Client: What is the most distinctive residue at this site?

Consultant: A phenylalanine, whose ring stands out on a target helix rich in charged and polar side chains.

Client: The target is large ribosomal subunit protein bL9: MKVLLIKDVKALGKAGEIKEVKDGYGQNFLIAKGFAKAATNEVLRKYESDKKKEAENLRFEIANLEKLKEELSKITLEISKPVGANGSLFGGVTKDEIAHALKEQSHIEIDKKSLECDTLKSLGIHEVSVKLGHAIHAKFNINIKAE

The starting design is a helical minibinder: MSESEILARASREAKRIAKKFEKRGPGAWKALFEYMRKRQARGDDSLFGQAVFRFLMILMLQMKRKEQ

In silico complex, binder last:
Amino acid sequence: MKVLLIKDVKALGKAGEIKEVKDGYGQNFLIAKGFAKAATNEVLRKYESDKKKEAENLRFEIANLEKLKEELSKITLEISKPVGANGSLFGGVTKDEIAHALKEQSHIEIDKKSLECDTLKSLGIHEVSVKLGHAIHAKFNINIKAE
Amino acid sequence: MSESEILARASREAKRIAKKFEKRGPGAWKALFEYMRKRQARGDDSLFGQAVFRFLMILMLQMKRKEQ
């Protein structure tokens, strides 16, 4: 029987390849375990249609994440913190505080786990990175000022 | 209306839309994604429309991560 591989299979082939296999192996292992589907015209057309749709959706997502990255790069958050006599911060600015400021000042709600920074411990301008997915990292600025 | 007020309204509208899709359960992020594709195809150059779209993208990504 001919099968369309949906997953890579060692010693047989890669996902997307059509292979001729013995019926028992194809039916009772490859298809039953979800490694392949029968290579009918309908299955092949659906597979190609689904692959095209996934590629289009990925391009759309990436294009819009790049736009979001550009918008974030224009943001400078303002955070005021008390400082000691020597100008040092009393504990710094945490990811929770950064996420809260981003929401309050720009209405952008980002999960704090997506923020790529340590606790900020000095006054002035800091750059903070955000993971957006698909290896896209956005950056925005924070100005930490003395109260 | 100030830019800040427009963005605040856009955030509330995006949350309202995303919540409707979230109620569908599994696959909600895909349904929201298809809605966003149709919305972008119509074109909306207003500050409000662009802001709603950006906030929807963030919310859709959060739904996607929850389902994975």

Consultant: That ring is the target's Phe60. All the structures and binding effects we discuss are model predictions, not experimental findings.

Client: What does F33Y do, in the binder's second helix?

Consultant: Predicted affinity falls. The binder's Phe33 lies against target Asn57, Phe60 and Glu61. Tyrosine adds hydrogen bonds to Asn57 but loses the Glu61 contact, so the hydroxyl may not repay the altered fit.

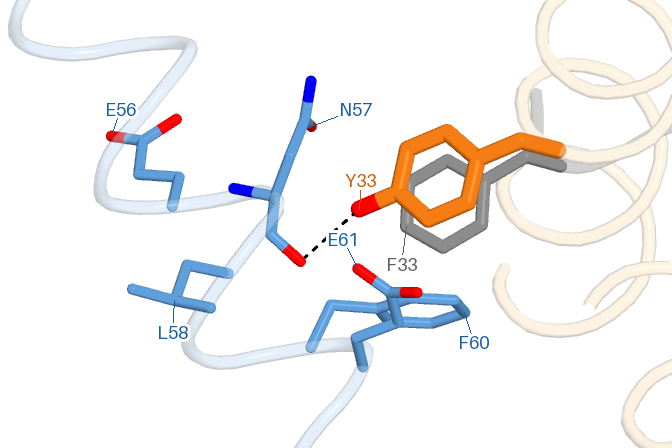
F33Y near target Asn57, Phe60 and Glu61, with the old side chain gray, the new one orange and target residues blue. Only one of the repeated predictions is pictured each time, with dashes for its possible hydrogen bonds; the description keeps to bonds found in a majority of the models.

Client: And Q40M+L61K+R65T?

Consultant: Predicted binding is greatly reduced, and the complex cannot be placed reliably. The original residues touch target Phe60, Asn64, Leu65 and Ser114, but no single change can be blamed.

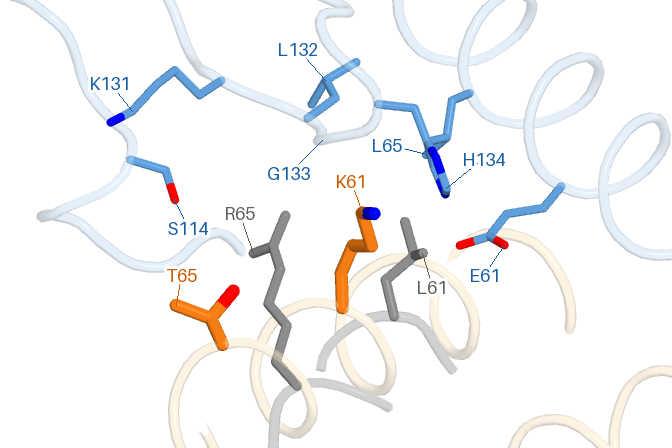
L61K and R65T near target Leu65, Ser114 and Leu132.

Client: What about F33L?

Consultant: It is superior by the score and becomes the current lead. Leucine keeps target Asn57 and Phe60, while binder Glu34, Met36 and Met60 now reach target Lys53, Phe60 and Glu61, respectively. A smaller hydrophobic residue may let the helices settle closer.

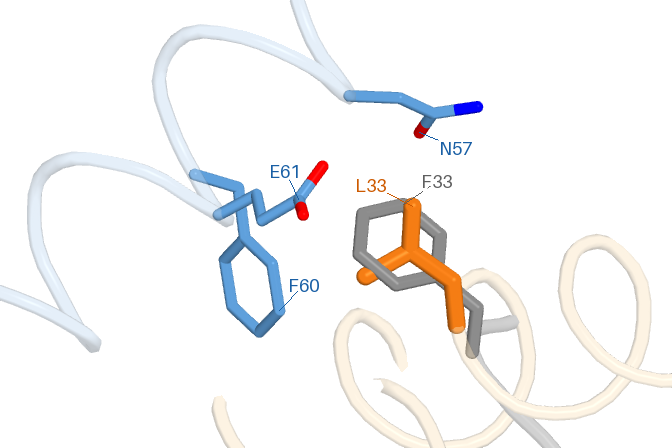
F33L beside target Asn57, Phe60 and Glu61.

Client: How does L7R fare, in the first helix?

Consultant: It is computed to be unfavorable. Leucine rests on target His107, whereas arginine only grazes it, Glu71 and Ser106. Binder Lys64 also loses a hydrogen bond to target His134.

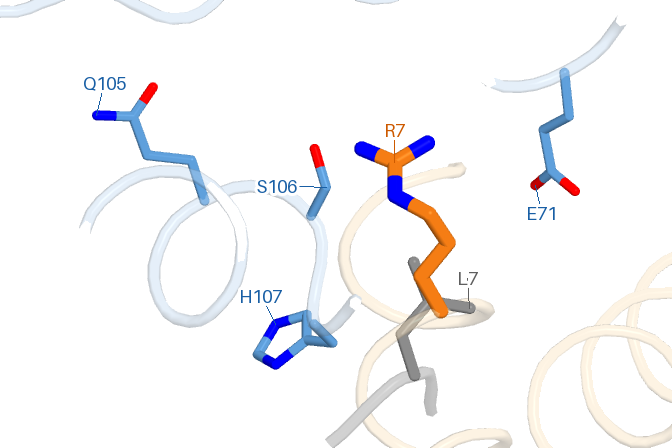
L7R near target Glu71, Ser106 and His107.

Client: And L7R+S11R+M60R?

Consultant: Predicted affinity falls sharply. Binder Arg11 and Arg60 form salt bridges with target Glu109 and Glu61, but Arg11 nears the target's positive Lys103. Binder Lys15 loses its Glu109 bridge, and binder Arg54 leaves target Leu68 and Glu71. The new pairs may simply displace useful contacts.

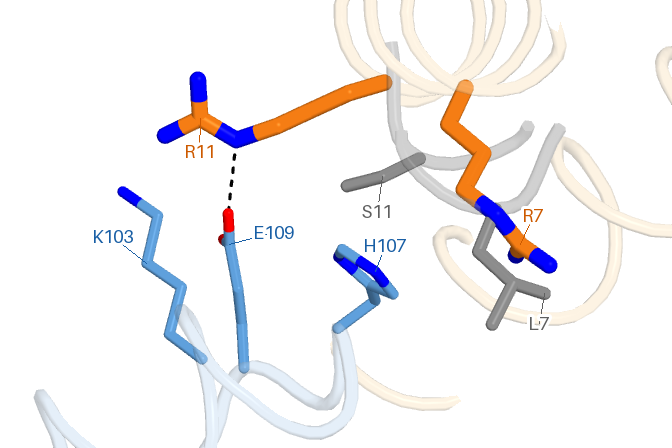
S11R and L7R near target Lys103, His107 and Glu109.

Client: What does M60R do alone?

Consultant: The mutant is inferior by the score. Packing against target Glu61 becomes a salt bridge, but binder Glu34 loses its bridge to target Lys53, which may cancel the gain.

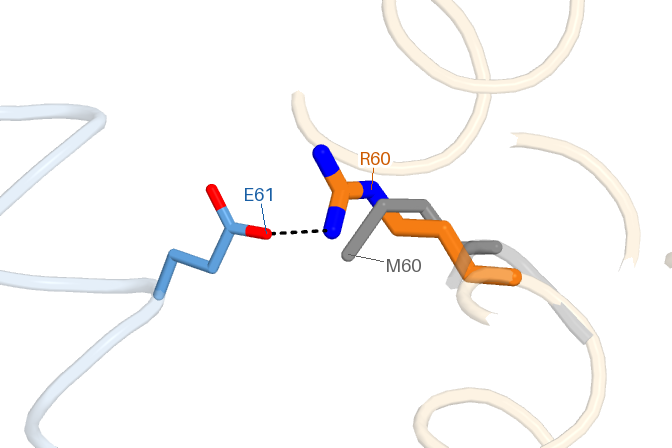
M60R beside target Glu61.

Client: What about I58E, in the third helix?

Consultant: Predicted binding is much reduced. Isoleucine contacts the target's hydrophobic Leu68 and Ile108. Glutamate gives up both and sits near target Glu109, where like charges probably repel.

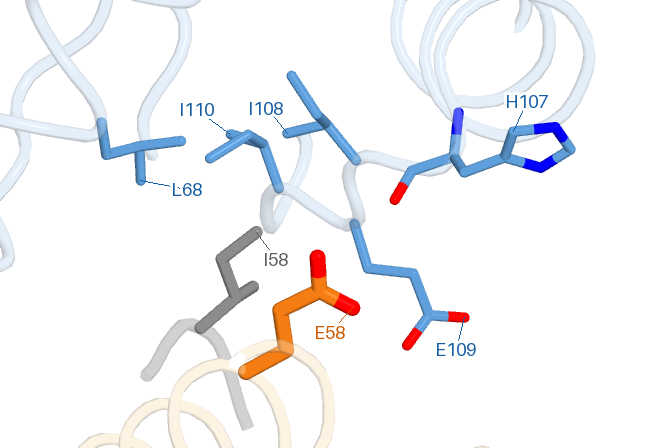
I58E among target Leu68, Ile108 and Glu109.

Client: And L61Y?

Consultant: It is computed to be strongly unfavorable. The side chain leaves target Leu65 for Leu132 and Gly133, suggesting that the ring is too bulky for leucine's place.

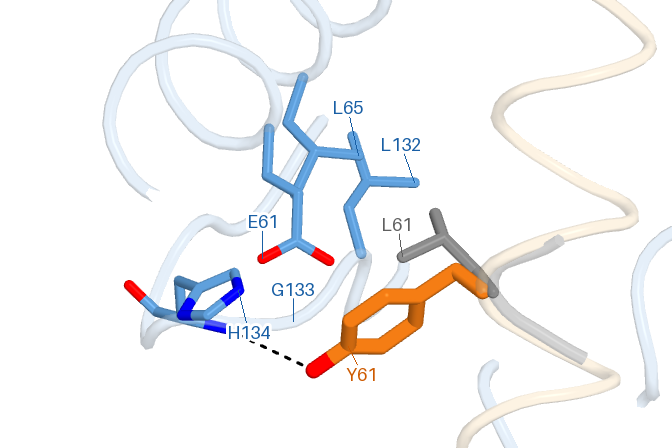
L61Y near target Leu65, Leu132 and Gly133.

Client: What happens with S11R+Q62N+K64R?

Consultant: Predicted affinity rises, and all three join F33L in the current lead. Binder Arg11 hydrogen-bonds to target His107, which serine only brushes. Binder Asn62 keeps glutamine's bond to the target backbone at Glu109 and adds Asp111. Binder Arg64 retains target Glu61 and His134 and adds the Leu132 backbone. Their individual shares are unresolved.

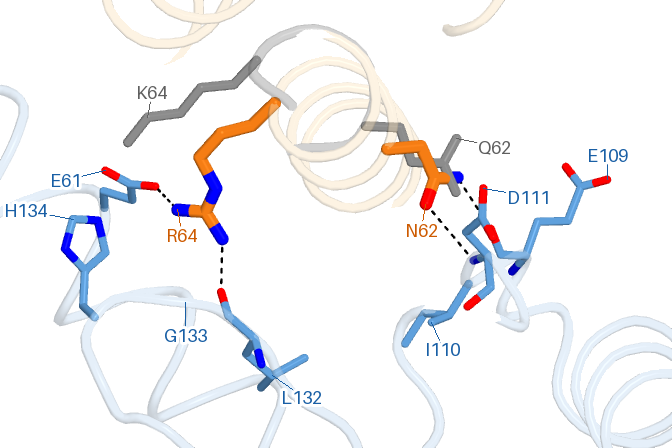
K64R and Q62N near target Glu61, Glu109, Asp111 and Leu132.

Client: How about R37F?

Consultant: The mutant is far inferior by the score, with no dependable binding position. Binder Arg37 lies along target Phe60, pairs with Glu56 and hydrogen-bonds to Asn57. Phenylalanine can supply neither polar interaction, which may explain the loss.

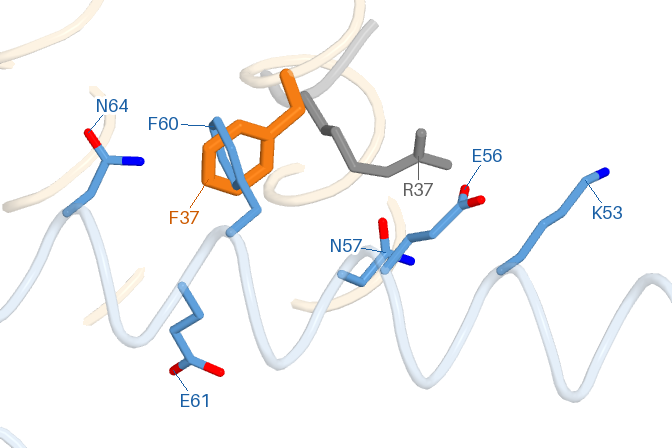
R37F laid onto the earlier design's pose, near target Glu56, Asn57 and Phe60.

Client: And L7R on the current lead?

Consultant: Predicted binding is improved, and the change is carried forward. Here binder Leu7 has no stable target contact to lose. Arginine lies against target His107 and hydrogen-bonds to it, while binder Arg11 gains a bridge to target Glu109. The reversal suggests that this position depends on its surroundings.

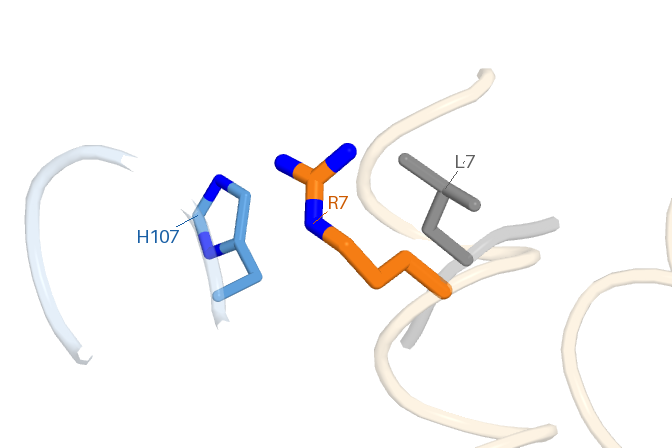
L7R beside target His107.

Client: What about L33A+R37H+N62S?

Consultant: Predicted affinity falls steeply, and no trustworthy arrangement emerges. Shorter side chains replace those reaching the target's Phe60 patch and its backbone at Glu109 and Asp111. Any of them could contribute.

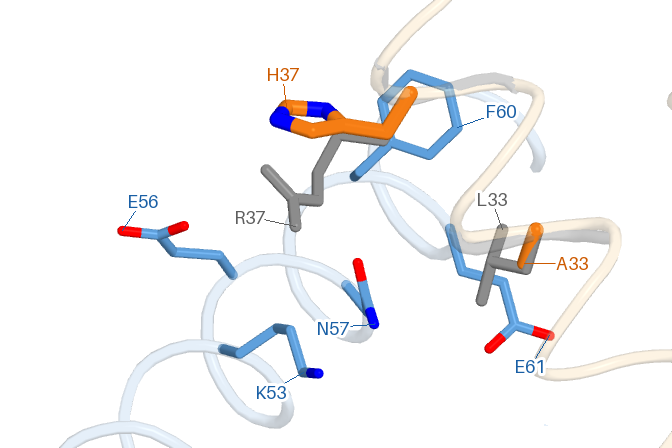
R37H and L33A laid onto the earlier design's pose, near target Glu56, Asn57 and Phe60.

Client: And N62Y?

Consultant: It is computed to be highly unfavorable. Tyrosine keeps the backbone bond at target Asp111 but loses the one at Glu109. Binder Ile58 and Leu61 also leave target Ile110 and Leu132, as if the ring wedges the surfaces apart.

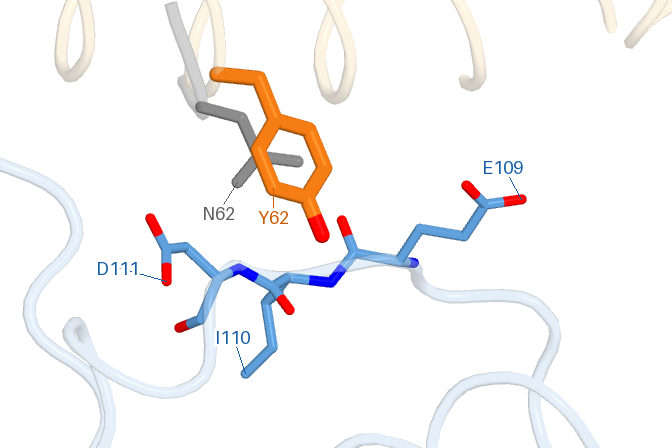
N62Y beside target Glu109, Ile110 and Asp111.

Client: How does L61R fare?

Consultant: It is far inferior by the score. Arginine keeps target Leu65 and Leu132 and adds a bond to the latter's backbone, but binder Met57 loses Leu65. A long, charged side chain probably suits this hydrophobic spot poorly.

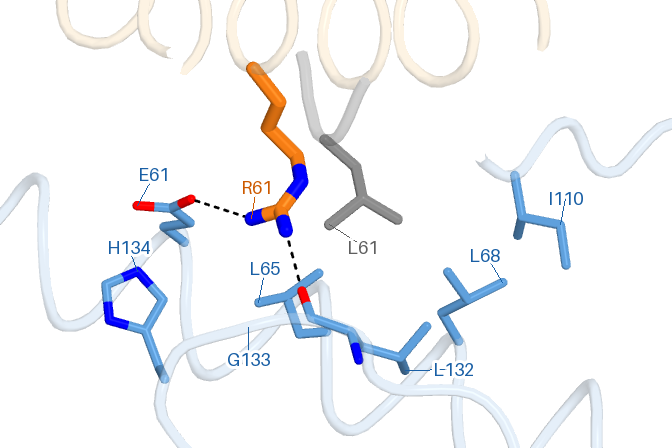
L61R among target Leu65, Leu68 and Leu132.

Client: What does G49A do?

Consultant: Predicted binding is essentially unchanged, so the current lead keeps glycine. Neither residue makes a lasting contact with the target.

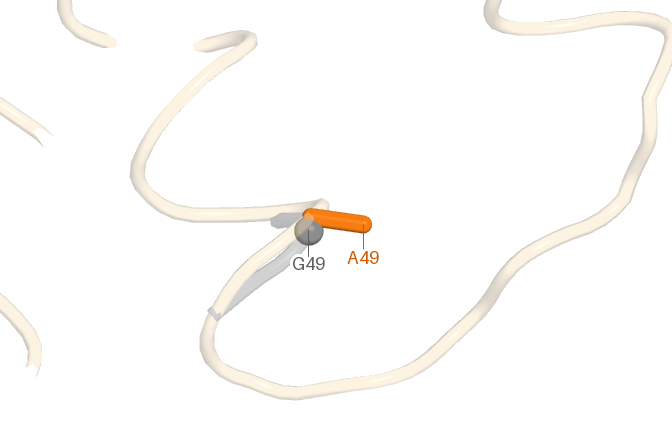
G49A, with no target residue close enough to draw.

Client: And R64E?

Consultant: Predicted affinity falls a long way. The salt bridge with target Glu61 becomes a meeting of negative charges, and the bond to the target's Leu132 backbone goes. A hydrogen bond to target His134 apparently cannot compensate.

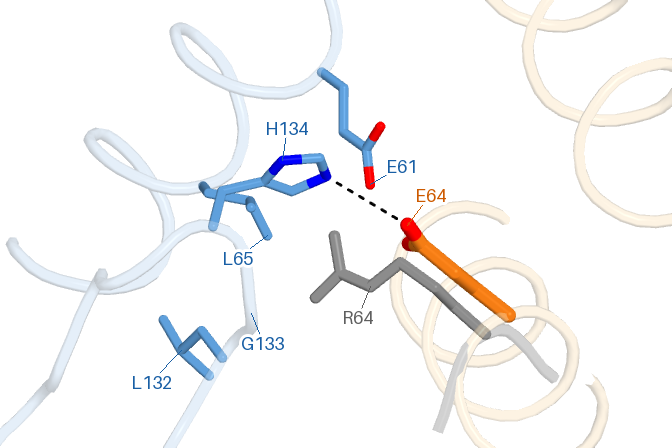
R64E near target Glu61, Leu132 and His134.

Client: What about R11A?

Consultant: Predicted binding is markedly reduced. Alanine cannot bridge to target Glu109, and binder Arg7 loses its bond to target His107. Arginine seems worthwhile here despite the target's nearby Lys103.

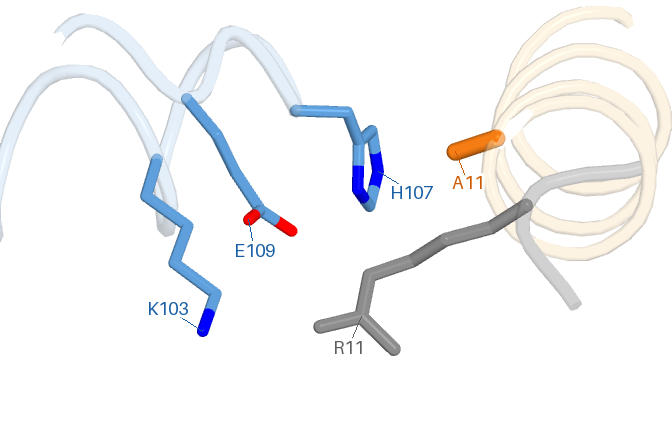
R11A near target Lys103, His107 and Glu109.

Client: And W29Y, in the second helix?

Consultant: It is computed to be very unfavorable. Tyrosine hydrogen-bonds to target Glu61, which tryptophan only skims, but binder Glu34, Met57 and Ile58 lose contacts with target Lys53, Leu65 and Ile110. Tryptophan may support the binder's shape, though the contacts do not establish that.

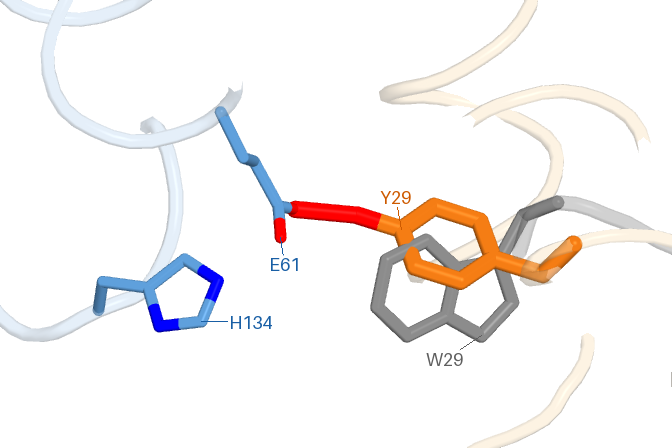
W29Y near target Glu61 and His134.

Client: How about F55W?

Consultant: The mutant is inferior by the score. Tryptophan presses on target His107 and Glu109, which phenylalanine hardly reaches, but binder Arg7 loses its His107 bond, and binder Arg54 and Ile58 leave target Ile108 and Ile110. The larger ring may crowd the loop.

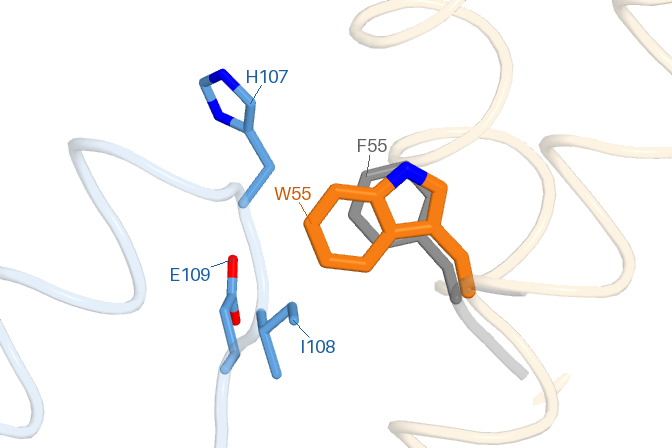
F55W beside target His107, Ile108 and Glu109.

Client: Which design comes out best overall?

Consultant: The one carrying L7R+S11R+F33L+Q62N+K64R, which is far superior to the start by the score and has a confidently predicted interface: MSESEIRARARREAKRIAKKFEKRGPGAWKALLEYMRKRQARGDDSLFGQAVFRFLMILMLNMRRKEQ

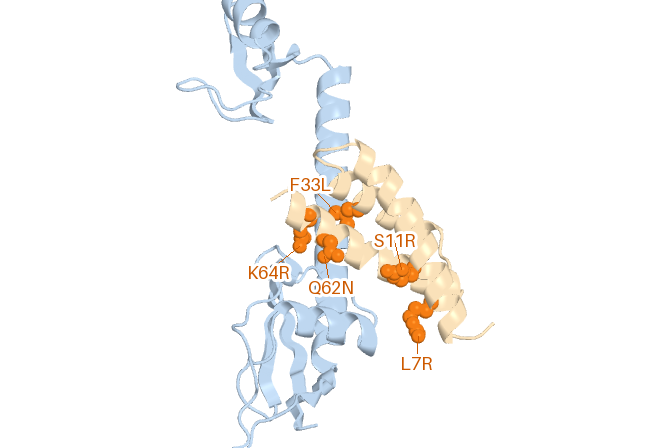
The final complex, with the target pale blue, the binder pale orange and side chains that differ from the start as orange spheres.

Client: So what does this target want from a binder?

Consultant: The predictions favor hydrophobic contact along its helix. Binder Leu33, Met36 and Phe53 meet target Phe60, with leucine preferred to either ring tried at 33. Binder Met57, Ile58 and Leu61 cover the patch around target Leu65, Leu68, Ile110 and Leu132.

Around that, they favor arginines at binder positions 37, 64 and 11, pairing with target Glu56, Glu61 and Glu109. A compact amide at binder position 62 suits the target's loop backbone, and arginine at 7 suits target His107, though only with the later changes in place.

They disfavor acids at binder positions 58 and 64, arginine at 60 or 61, larger rings at 55, 61 and 62, and replacing binder Trp29 with tyrosine. A new hydrogen bond or salt bridge often fails to help when established contacts are lost with it.